The target is a HicB-like antitoxin domain-containing protein from Candidatus Nomurabacteria, and the sequence used here may be just one domain of it. The site lies where a set of strands meets a helical face, and the binder is a 125-residue nanobody.

Target sequence: MSKKHSKINQIFTVVFRGEPEGGFTVYAPELPGCISYGKTLKKAQSMIREAIAGYLEVYESQGKKSISTPDSFISTIDISRKEYA

Starting nanobody: QVQLVESGGGSVQAGGSLRLSCAASGTTSSIKGYGWFRQAPGKEREGVAALFVPRGITYYADSVKGRFTVSLDNAKNTVYLQMNSLKPEDTALYYCAATTRGYLLFGPELFYDYWGQGTQVTVSA

Folding the sequences together gives this model.
Amino acid sequence: MSKKHSKINQIFTVVFRGEPEGGFTVYAPELPGCISYGKTLKKAQSMIREAIAGYLEVYESQGKKSISTPDSFISTIDISRKEYA
Amino acid sequence: QVQLVESGGGSVQAGGSLRLSCAASGTTSSIKGYGWFRQAPGKEREGVAALFVPRGITYYADSVKGRFTVSLDNAKNTVYLQMNSLKPEDTALYYCAATTRGYLLFGPELFYDYWGQGTQVTVSA
């Protein structure tokens, strides 16, 4: 019987939004309501990592499956002014 | 070191509105996020709305989106839940909760360290 793979990591999409006043708001679309902020990009990355870890910790402590949503991805769409102006 | 006191609950007919208040006291400068939760009779407590203090970012349960609005008056350390177009299904004991972590999670009760005693909202048909 093969060994259980204990090194499988969970991967989450995160979205960074630069703020007009500076800093970055960061959220994880796969985890509803998981939001952080950092004054620098590095700090924002650290904070969203901590938020995601906290999310998973609470779900595991409640005996729930952590993720059941479909996979997500990020894309871009080009819109001309003729489509809305 | 943080105390939360809800108020503004009451009885209203379906289609009506109520505004709940949650006054925070103690070391309120450490609060980074607020959550509103509710518990209907015989049901598990559920997240309703949340507000991340650093940017005023809000999140709502799908069942209340478009009807409820959370806001914060930083000068008064008071968070509000404006509830419009109320339905009988909104009948519950509503709780205010707070976190001092540098991020916000919507939904999980264990994330929030501070809780009020709740205020009753009753919506009659």
């Amino acid at each position: 019987m093969s060994k259980k793979h204990s090194k499988i990591n969970q991967i989450f999409t995160v979205v960074f939004r630069g703020e007009p006043e500076g800093g970055f708001t960061v959220y994880a679309p796969e985890l509803p309501g998981c939001i952080s902020y950092g004054k620098t990009l590095k700090k924002a990355q650290s904070m969203i990592r901590e938020a995601i870890a906290g999310y998973l910790e609470v779900y595991e402590s409640q005996g729930k499956k952590s993720i059941s949503t479909p996979d997500s991805f990020i894309s871009t769409i080009d819109i001309s002014r003729k489509e809305y102006a | 070191q943080v105390q939360l006191v809800e108020s503004g609950g009451g009885s209203v007919q379906a289609g009506g509105s109520l505004r709940l208040s949650c006054a925070a006291s103690g070391t309120t400068s450490s609060i980074k996020g607020y959550g509103w939760f509710r518990q209907a009779p015989g049901k598990e407590r559920e997240g309703v709305a949340a507000l991340f203090v650093p940017r005023g970012i809000t999140y709502y349960a799908d069942s209340v989106k478009g009807r409820f609005t959370v806001s914060l008056d930083n000068a008064k350390n008071t968070v509000y839940l404006q509830m419009n177009s109320l339905k009988p299904e909104d009948t519950a004991l509503y709780y205010c909760a707070a976190t001092t972590r540098g991020y916000l999670l919507f939904g999980p009760e264990l994330f929030y360290d501070y809780w009020g005693q709740g205020t009753q909202v009753t919506v009659s048909a």

Residues are numbered sequentially along each chain, with no antibody numbering scheme. The target offers a strand running from C34 to Y37, the loop residue G33 just before it, further strand residues R17, E19 and T25, and a helical surface from M47 to V58. The nanobody meets these with its CDR2 and CDR3 loops.

All structures and effects on binding here are computed predictions, not measurements. Mutations are always in the nanobody, and each mutant is compared with the parent, meaning the best design so far.

We begin in CDR3 with L110K/F111W. L110 rests on the target's V58, which F111 only grazes. Under this pair, the interface is predicted to become stronger. K110 forms a salt bridge with the target's E57, W111 lies across its G54, E57 and V58, and the nanobody's L104 picks up contact with target I35. Either the charge pairing or the broader ring could be responsible. This mutant becomes the parent.

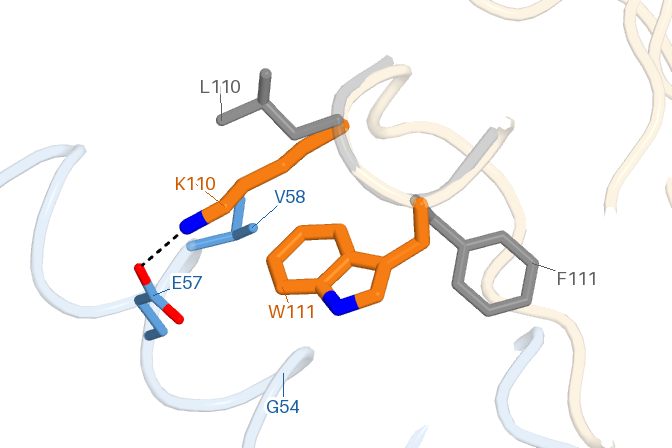
L110K/F111W near target G54, E57 and V58, with the old binder laid onto the new pose; in the close-ups, old side chains are gray, new ones orange and target residues blue. Throughout, dashed lines are the polar contacts of just the one model drawn; the text goes by what most predictions agree on, which may be fewer bonds.

Next is P54I/L105F. In CDR2, P54 sits against the target's Y37, while in CDR3, L105 nestles among its C34, A51, G54 and Y55. Predicted binding is greatly diminished, and no reliable pose emerges. A phenylalanine may be too bulky for the leucine's niche between strand and helix, but the lost proline could also be to blame.

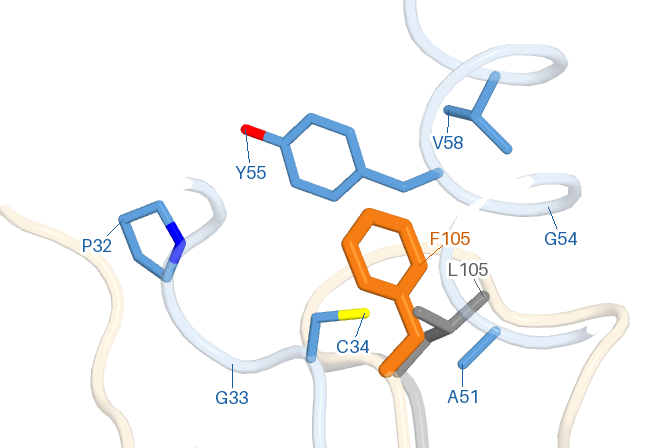
L105F among target P32, G33, C34, A51, G54, Y55 and V58.

P54A changes only that proline, the partner of target Y37. Carrying it, the binder is predicted to bind less well than the parent. Alanine still touches Y37, yet over in CDR3, W111 loses the target's E57 and V58. Proline's rigid ring may hold CDR2 in a shape that seats the whole nanobody.

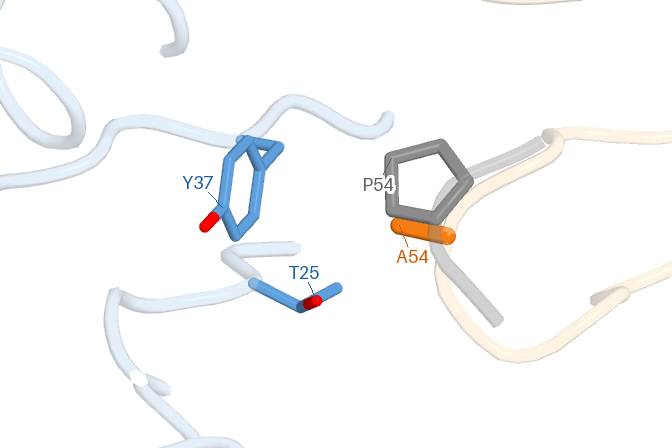
P54A beside target T25 and Y37.

Y59E/L105W replaces a CDR2 tyrosine lying on the target's G33 and I35, along with the leucine between its strand and helix. The modelled interface becomes much weaker, with no dependable pose to inspect. Both a charge against nonpolar I35 and a very large ring in the leucine's place are plausible liabilities.

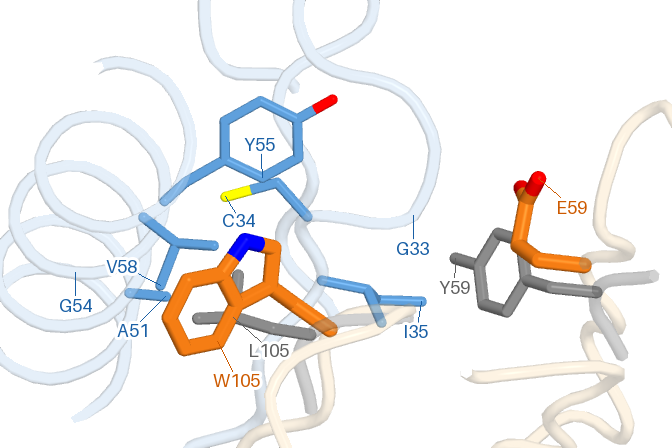
Y59E/L105W with target G33, C34, I35, A51, G54, Y55 and V58.

Y103H/P108Y alters two CDR3 residues: Y103, which spans the target's S36, E50 and A51, and P108, which touches its V58. Computed binding falls sharply, and the nanobody cannot be placed with confidence. The pair shrinks one ring and removes a backbone constraint, and this mutant alone cannot tell those effects apart.

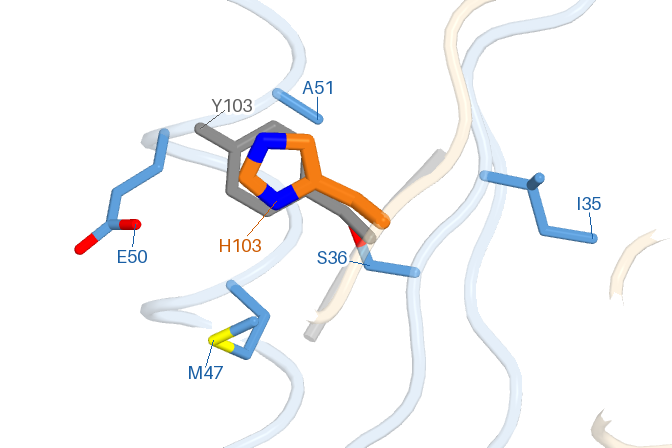
Y103H near target I35, S36, M47, E50 and A51.

W111A removes the ring covering the target's G54, E57 and V58. Relative to the parent, the binder is about unchanged in predicted binding. Alanine makes no lasting contact, so the tryptophan seems to contribute little overall, which points to K110 as the likelier source of the earlier gain. The parent keeps W111.

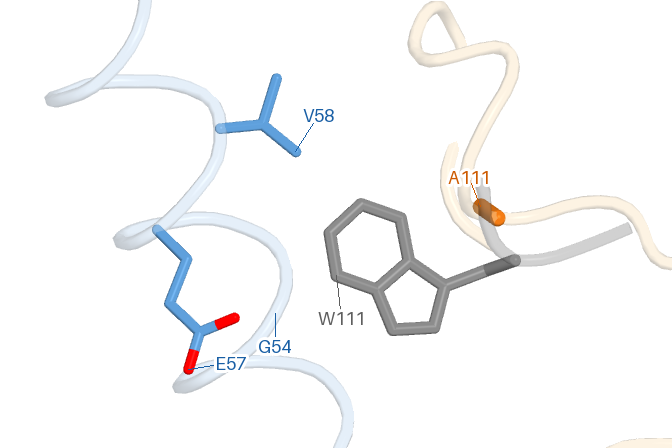
W111A opposite target G54, E57 and V58.

Y103Q/F106Y changes the tyrosine on target S36, E50 and A51, and also F106, which leans on target G33 and hydrogen-bonds to it backbone to backbone. The interface is predicted to become far weaker, and no convincing pose remains. Flexible, polar glutamine may be a poor stand-in for a flat ring, though the hydroxyl added at 106 cannot be cleared.

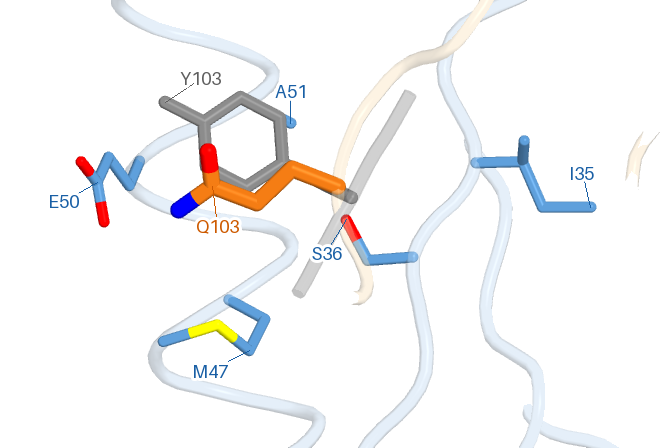
Y103Q near target I35, S36, M47, E50 and A51.

F52Y adds a hydroxyl to the CDR2 ring that lies along the target's I35, S36 and Y37. Predicted binding is greatly reduced by it. There is no trustworthy pose to show why, but the ring's tip may sit where there is neither room nor a hydrogen-bond partner for an oxygen. A swap that looks conservative can be a large change in a snug spot.

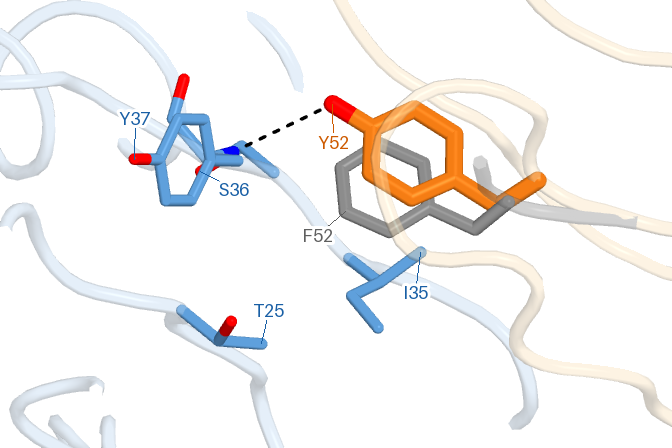
F52Y with target T25, I35, S36 and Y37.

Y103F/L105F takes the hydroxyl off the ring over target S36, E50 and A51, and enlarges the leucine against target C34, A51, G54 and Y55. Carrying both, the binder is predicted to be severely impaired, with no settled pose. L105F has now appeared in two such mutants, which makes it a suspect, but it has not been tested alone.

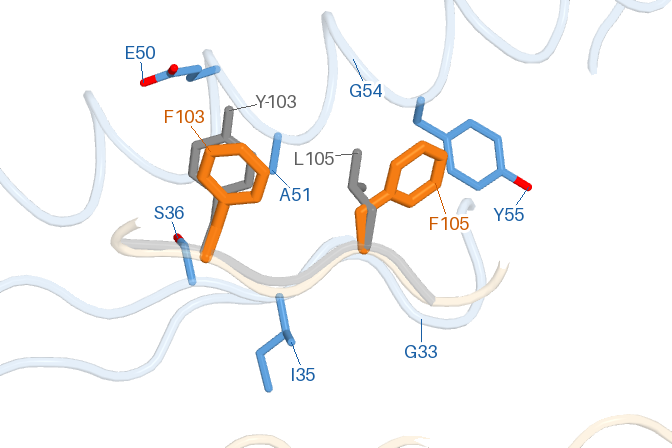
Y103F/L105F with target G33, I35, S36, E50, A51, G54 and Y55.

Y103H now comes by itself, again at the contact with target S36, E50 and A51. The modelled interface becomes much weaker and its pose uncertain. So this mutation is enough to account for the Y103H/P108Y result, leaving the effect of P108Y unknown. Histidine's smaller, more polar ring probably cannot fill the tyrosine's place.

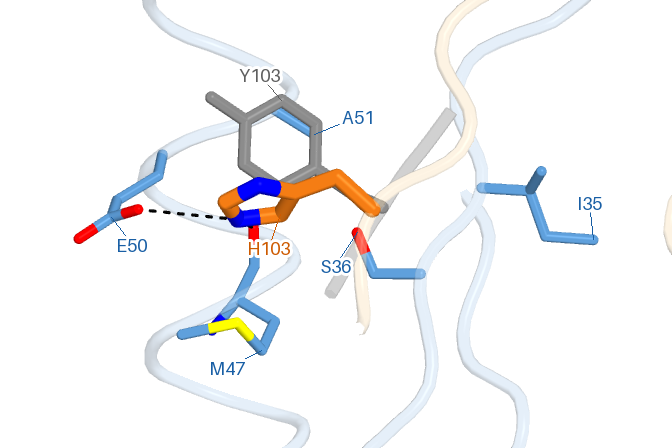
Y103H alone, near target I35, S36, M47, E50 and A51.

R55G/P108K changes both loops. The nanobody's R55 makes a salt bridge with target E19 but also presses against the like-charged target R17, and P108 touches target V58. Predicted binding is greatly enhanced. G55 makes a backbone hydrogen bond to the target's E21, and K108 keeps the contact with V58. Relief of the repulsion between arginines may outweigh the lost salt bridge, though replacing the proline may also let CDR3 settle better. Both mutations go into the new parent.

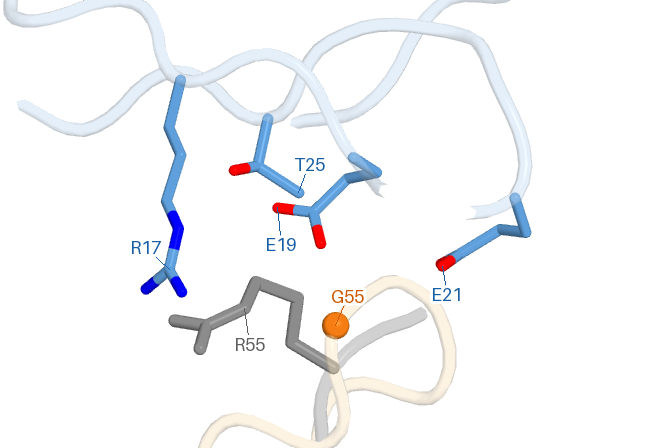
R55G near target R17, E19, E21 and T25.

Y103H is tried on this new parent, where the tyrosine still meets target S36, E50 and A51. The binder is again far poorer in predicted binding, but this time there is a pose to read. Histidine keeps S36 and A51 and loses E50, while the nanobody's W111 comes away from target E57 and V58. The shorter side chain seems to loosen CDR3's hold along the helix.

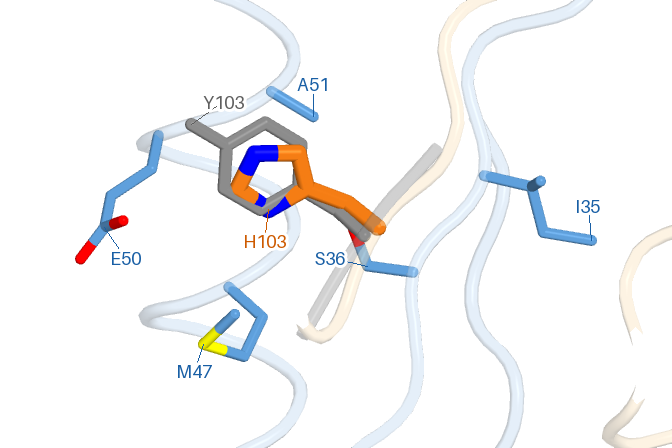
Y103H in the R55G/P108K background, with target I35, S36, M47, E50 and A51.

W111F restores the original residue in place of the tryptophan on target G54, E57 and V58. Under it, the interface is predicted to become stronger. Phenylalanine keeps G54 and V58 and no longer touches E57. Since alanine did about as well as tryptophan in an earlier parent, the larger ring may cost as much as it gains, whereas the smaller one may cover the nonpolar patch without crowding. F111 is carried forward.

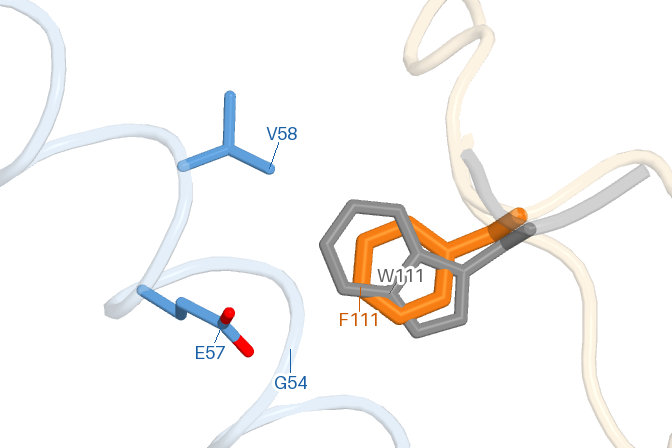
W111F against target G54, E57 and V58.

F52I puts a branched aliphatic side chain where the ring lies on target I35, S36 and Y37. Computed binding is diminished. Isoleucine no longer reaches Y37, and the nanobody's I57 shifts from target I35 to Y37. The backbone hydrogen bond from binder G102 to target Y37 goes, as does the salt bridge from K110 to target E57. Taken with F52Y, this suggests that phenylalanine's exact shape helps position both loops.

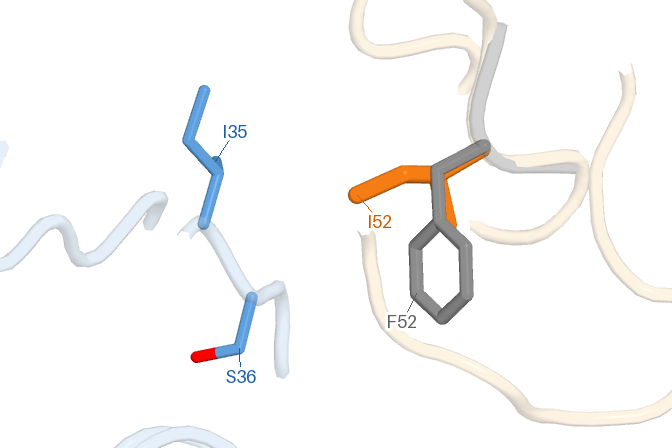
F52I with target I35 and S36, the old binder laid onto the new pose.

L105P changes only the leucine tucked against target C34, A51, G54 and Y55. The mutant is predicted to bind far less well than the parent, and it has no credible pose. Proline lacks leucine's reach, and it probably also distorts the backbone between L104 and F106, both of which hydrogen-bond to the target's main chain.

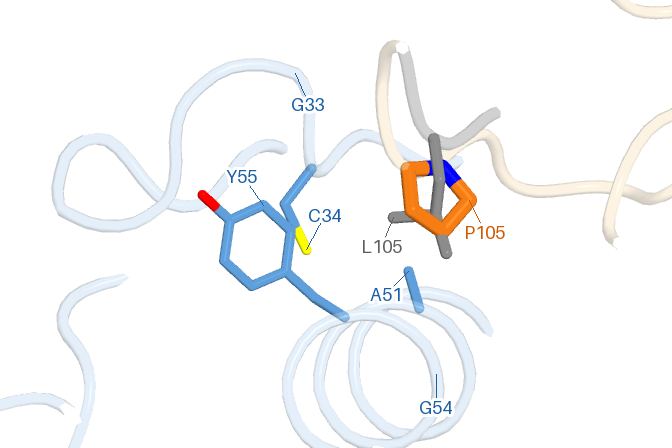
L105P among target G33, C34, A51, G54 and Y55.

Y103L offers a purely nonpolar side chain to target S36, E50 and A51. The modelled interface becomes weaker, though the drop is smaller than with histidine. Leucine keeps all of the tyrosine's partners and adds target M47, so the contacts don't explain the loss. Hydrophobic bulk may do part of the job, with tyrosine's long, flat shape or its hydroxyl doing the rest.

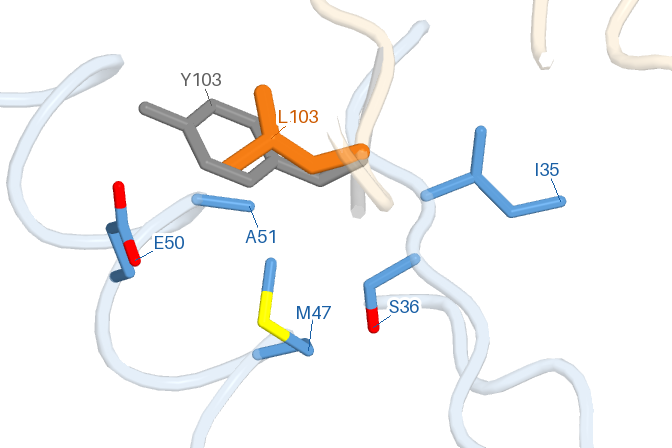
Y103L near target I35, S36, M47, E50 and A51.

G102Y adds a ring to a CDR3 glycine whose backbone hydrogen-bonds with that of target Y37. Predicted binding is essentially unaffected. The hydrogen bond survives, and the new side chain lies against the target's Y37 and M47. There appears to be room here, but filling it brings no clear benefit, and the parent keeps its glycine.

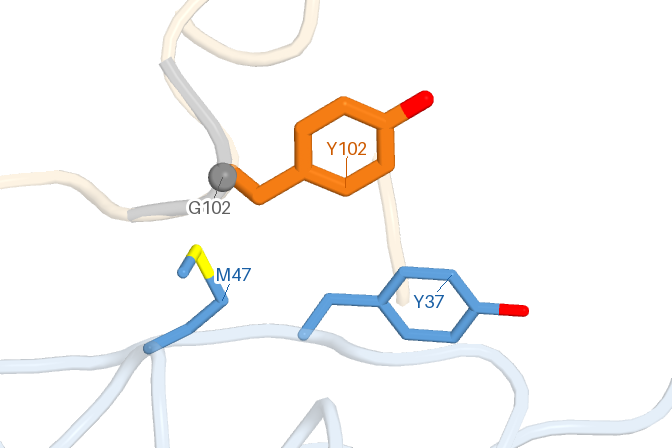
G102Y beside target Y37 and M47.

G55R/I57D returns to CDR2, where G55 now only brushes target R17 and E19, and I57 rests on target I35. With both mutations, the binder is impaired in predicted binding. R55 regains its salt bridge with target E19, and D57 forms one with target R17 while still touching I35. These charge pairs may not repay the cost of stripping water from them, or of putting a carboxylate against a hydrophobic side chain. Which mutation matters more is unresolved.

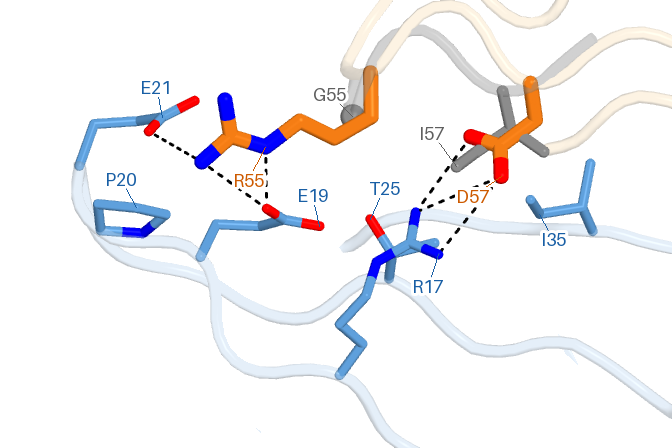
G55R/I57D with target R17, E19, P20, E21, T25 and I35.

Y103P/L104F changes the tyrosine on target S36, E50 and A51 and its neighbor L104, which both touches target I35 and pairs with its backbone. The interface is predicted to become much weaker. F104 keeps the leucine's interactions, but P103 trades S36 and A51 for M47. Elsewhere, the nanobody's R101 and F111 find target E50 and its K32 finds target Y37, while its P54, I57 and L105 lose target Y37, I35 and A51, respectively. The binder seems to shift out of its seat. Proline at 103 is the likelier cause, though it is not isolated.

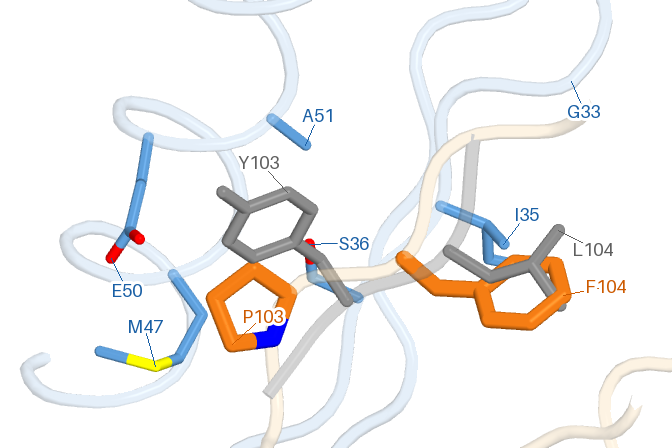
Y103P/L104F with target G33, I35, S36, M47, E50 and A51.

The best design overall is the parent that emerged from W111F. It differs from the start by R55G/P108K/L110K, has a confidently modelled interface, and is predicted to bind far better than the starting nanobody.

Final nanobody: QVQLVESGGGSVQAGGSLRLSCAASGTTSSIKGYGWFRQAPGKEREGVAALFVPGGITYYADSVKGRFTVSLDNAKNTVYLQMNSLKPEDTALYYCAATTRGYLLFGKEKFYDYWGQGTQVTVSA

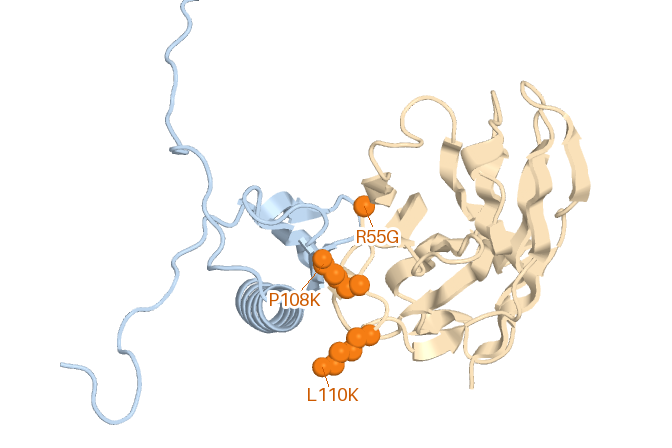
The whole final complex, with the target in pale blue, the binder in pale orange and the side chains that differ from the start as orange spheres.

For this target, the predictions favor a CDR3 that runs along the strand, with the backbones of binder G102, L104 and F106 hydrogen-bonded to target Y37, I35 and G33. From that stretch, two side chains reach toward the helix: tyrosine at 103, over target S36, E50 and A51, and leucine at 105, against target C34, A51, G54 and Y55. In CDR2, the predictions favor phenylalanine at 52 along the strand and proline at 54 on target Y37, with binder I57 and Y59 covering target I35.

The predicted gains lie around this core. They come with lysine at 110 paired to target E57, phenylalanine at 111 on target G54 and V58, and the combination of glycine at 55 with lysine at 108, which rests on target Y55 and V58.

The same predictions argue against a hydroxyl or a branched side chain at 52, alanine at 54, histidine or leucine at 103, and proline at 105. Larger rings at 105 and charged residues at 55, 57 and 59 look risky too, though the evidence comes only from double mutants. Extra bulk at 102 or 111 earns nothing in the models, which favor a close fit on the strand and helix over simply adding contacts.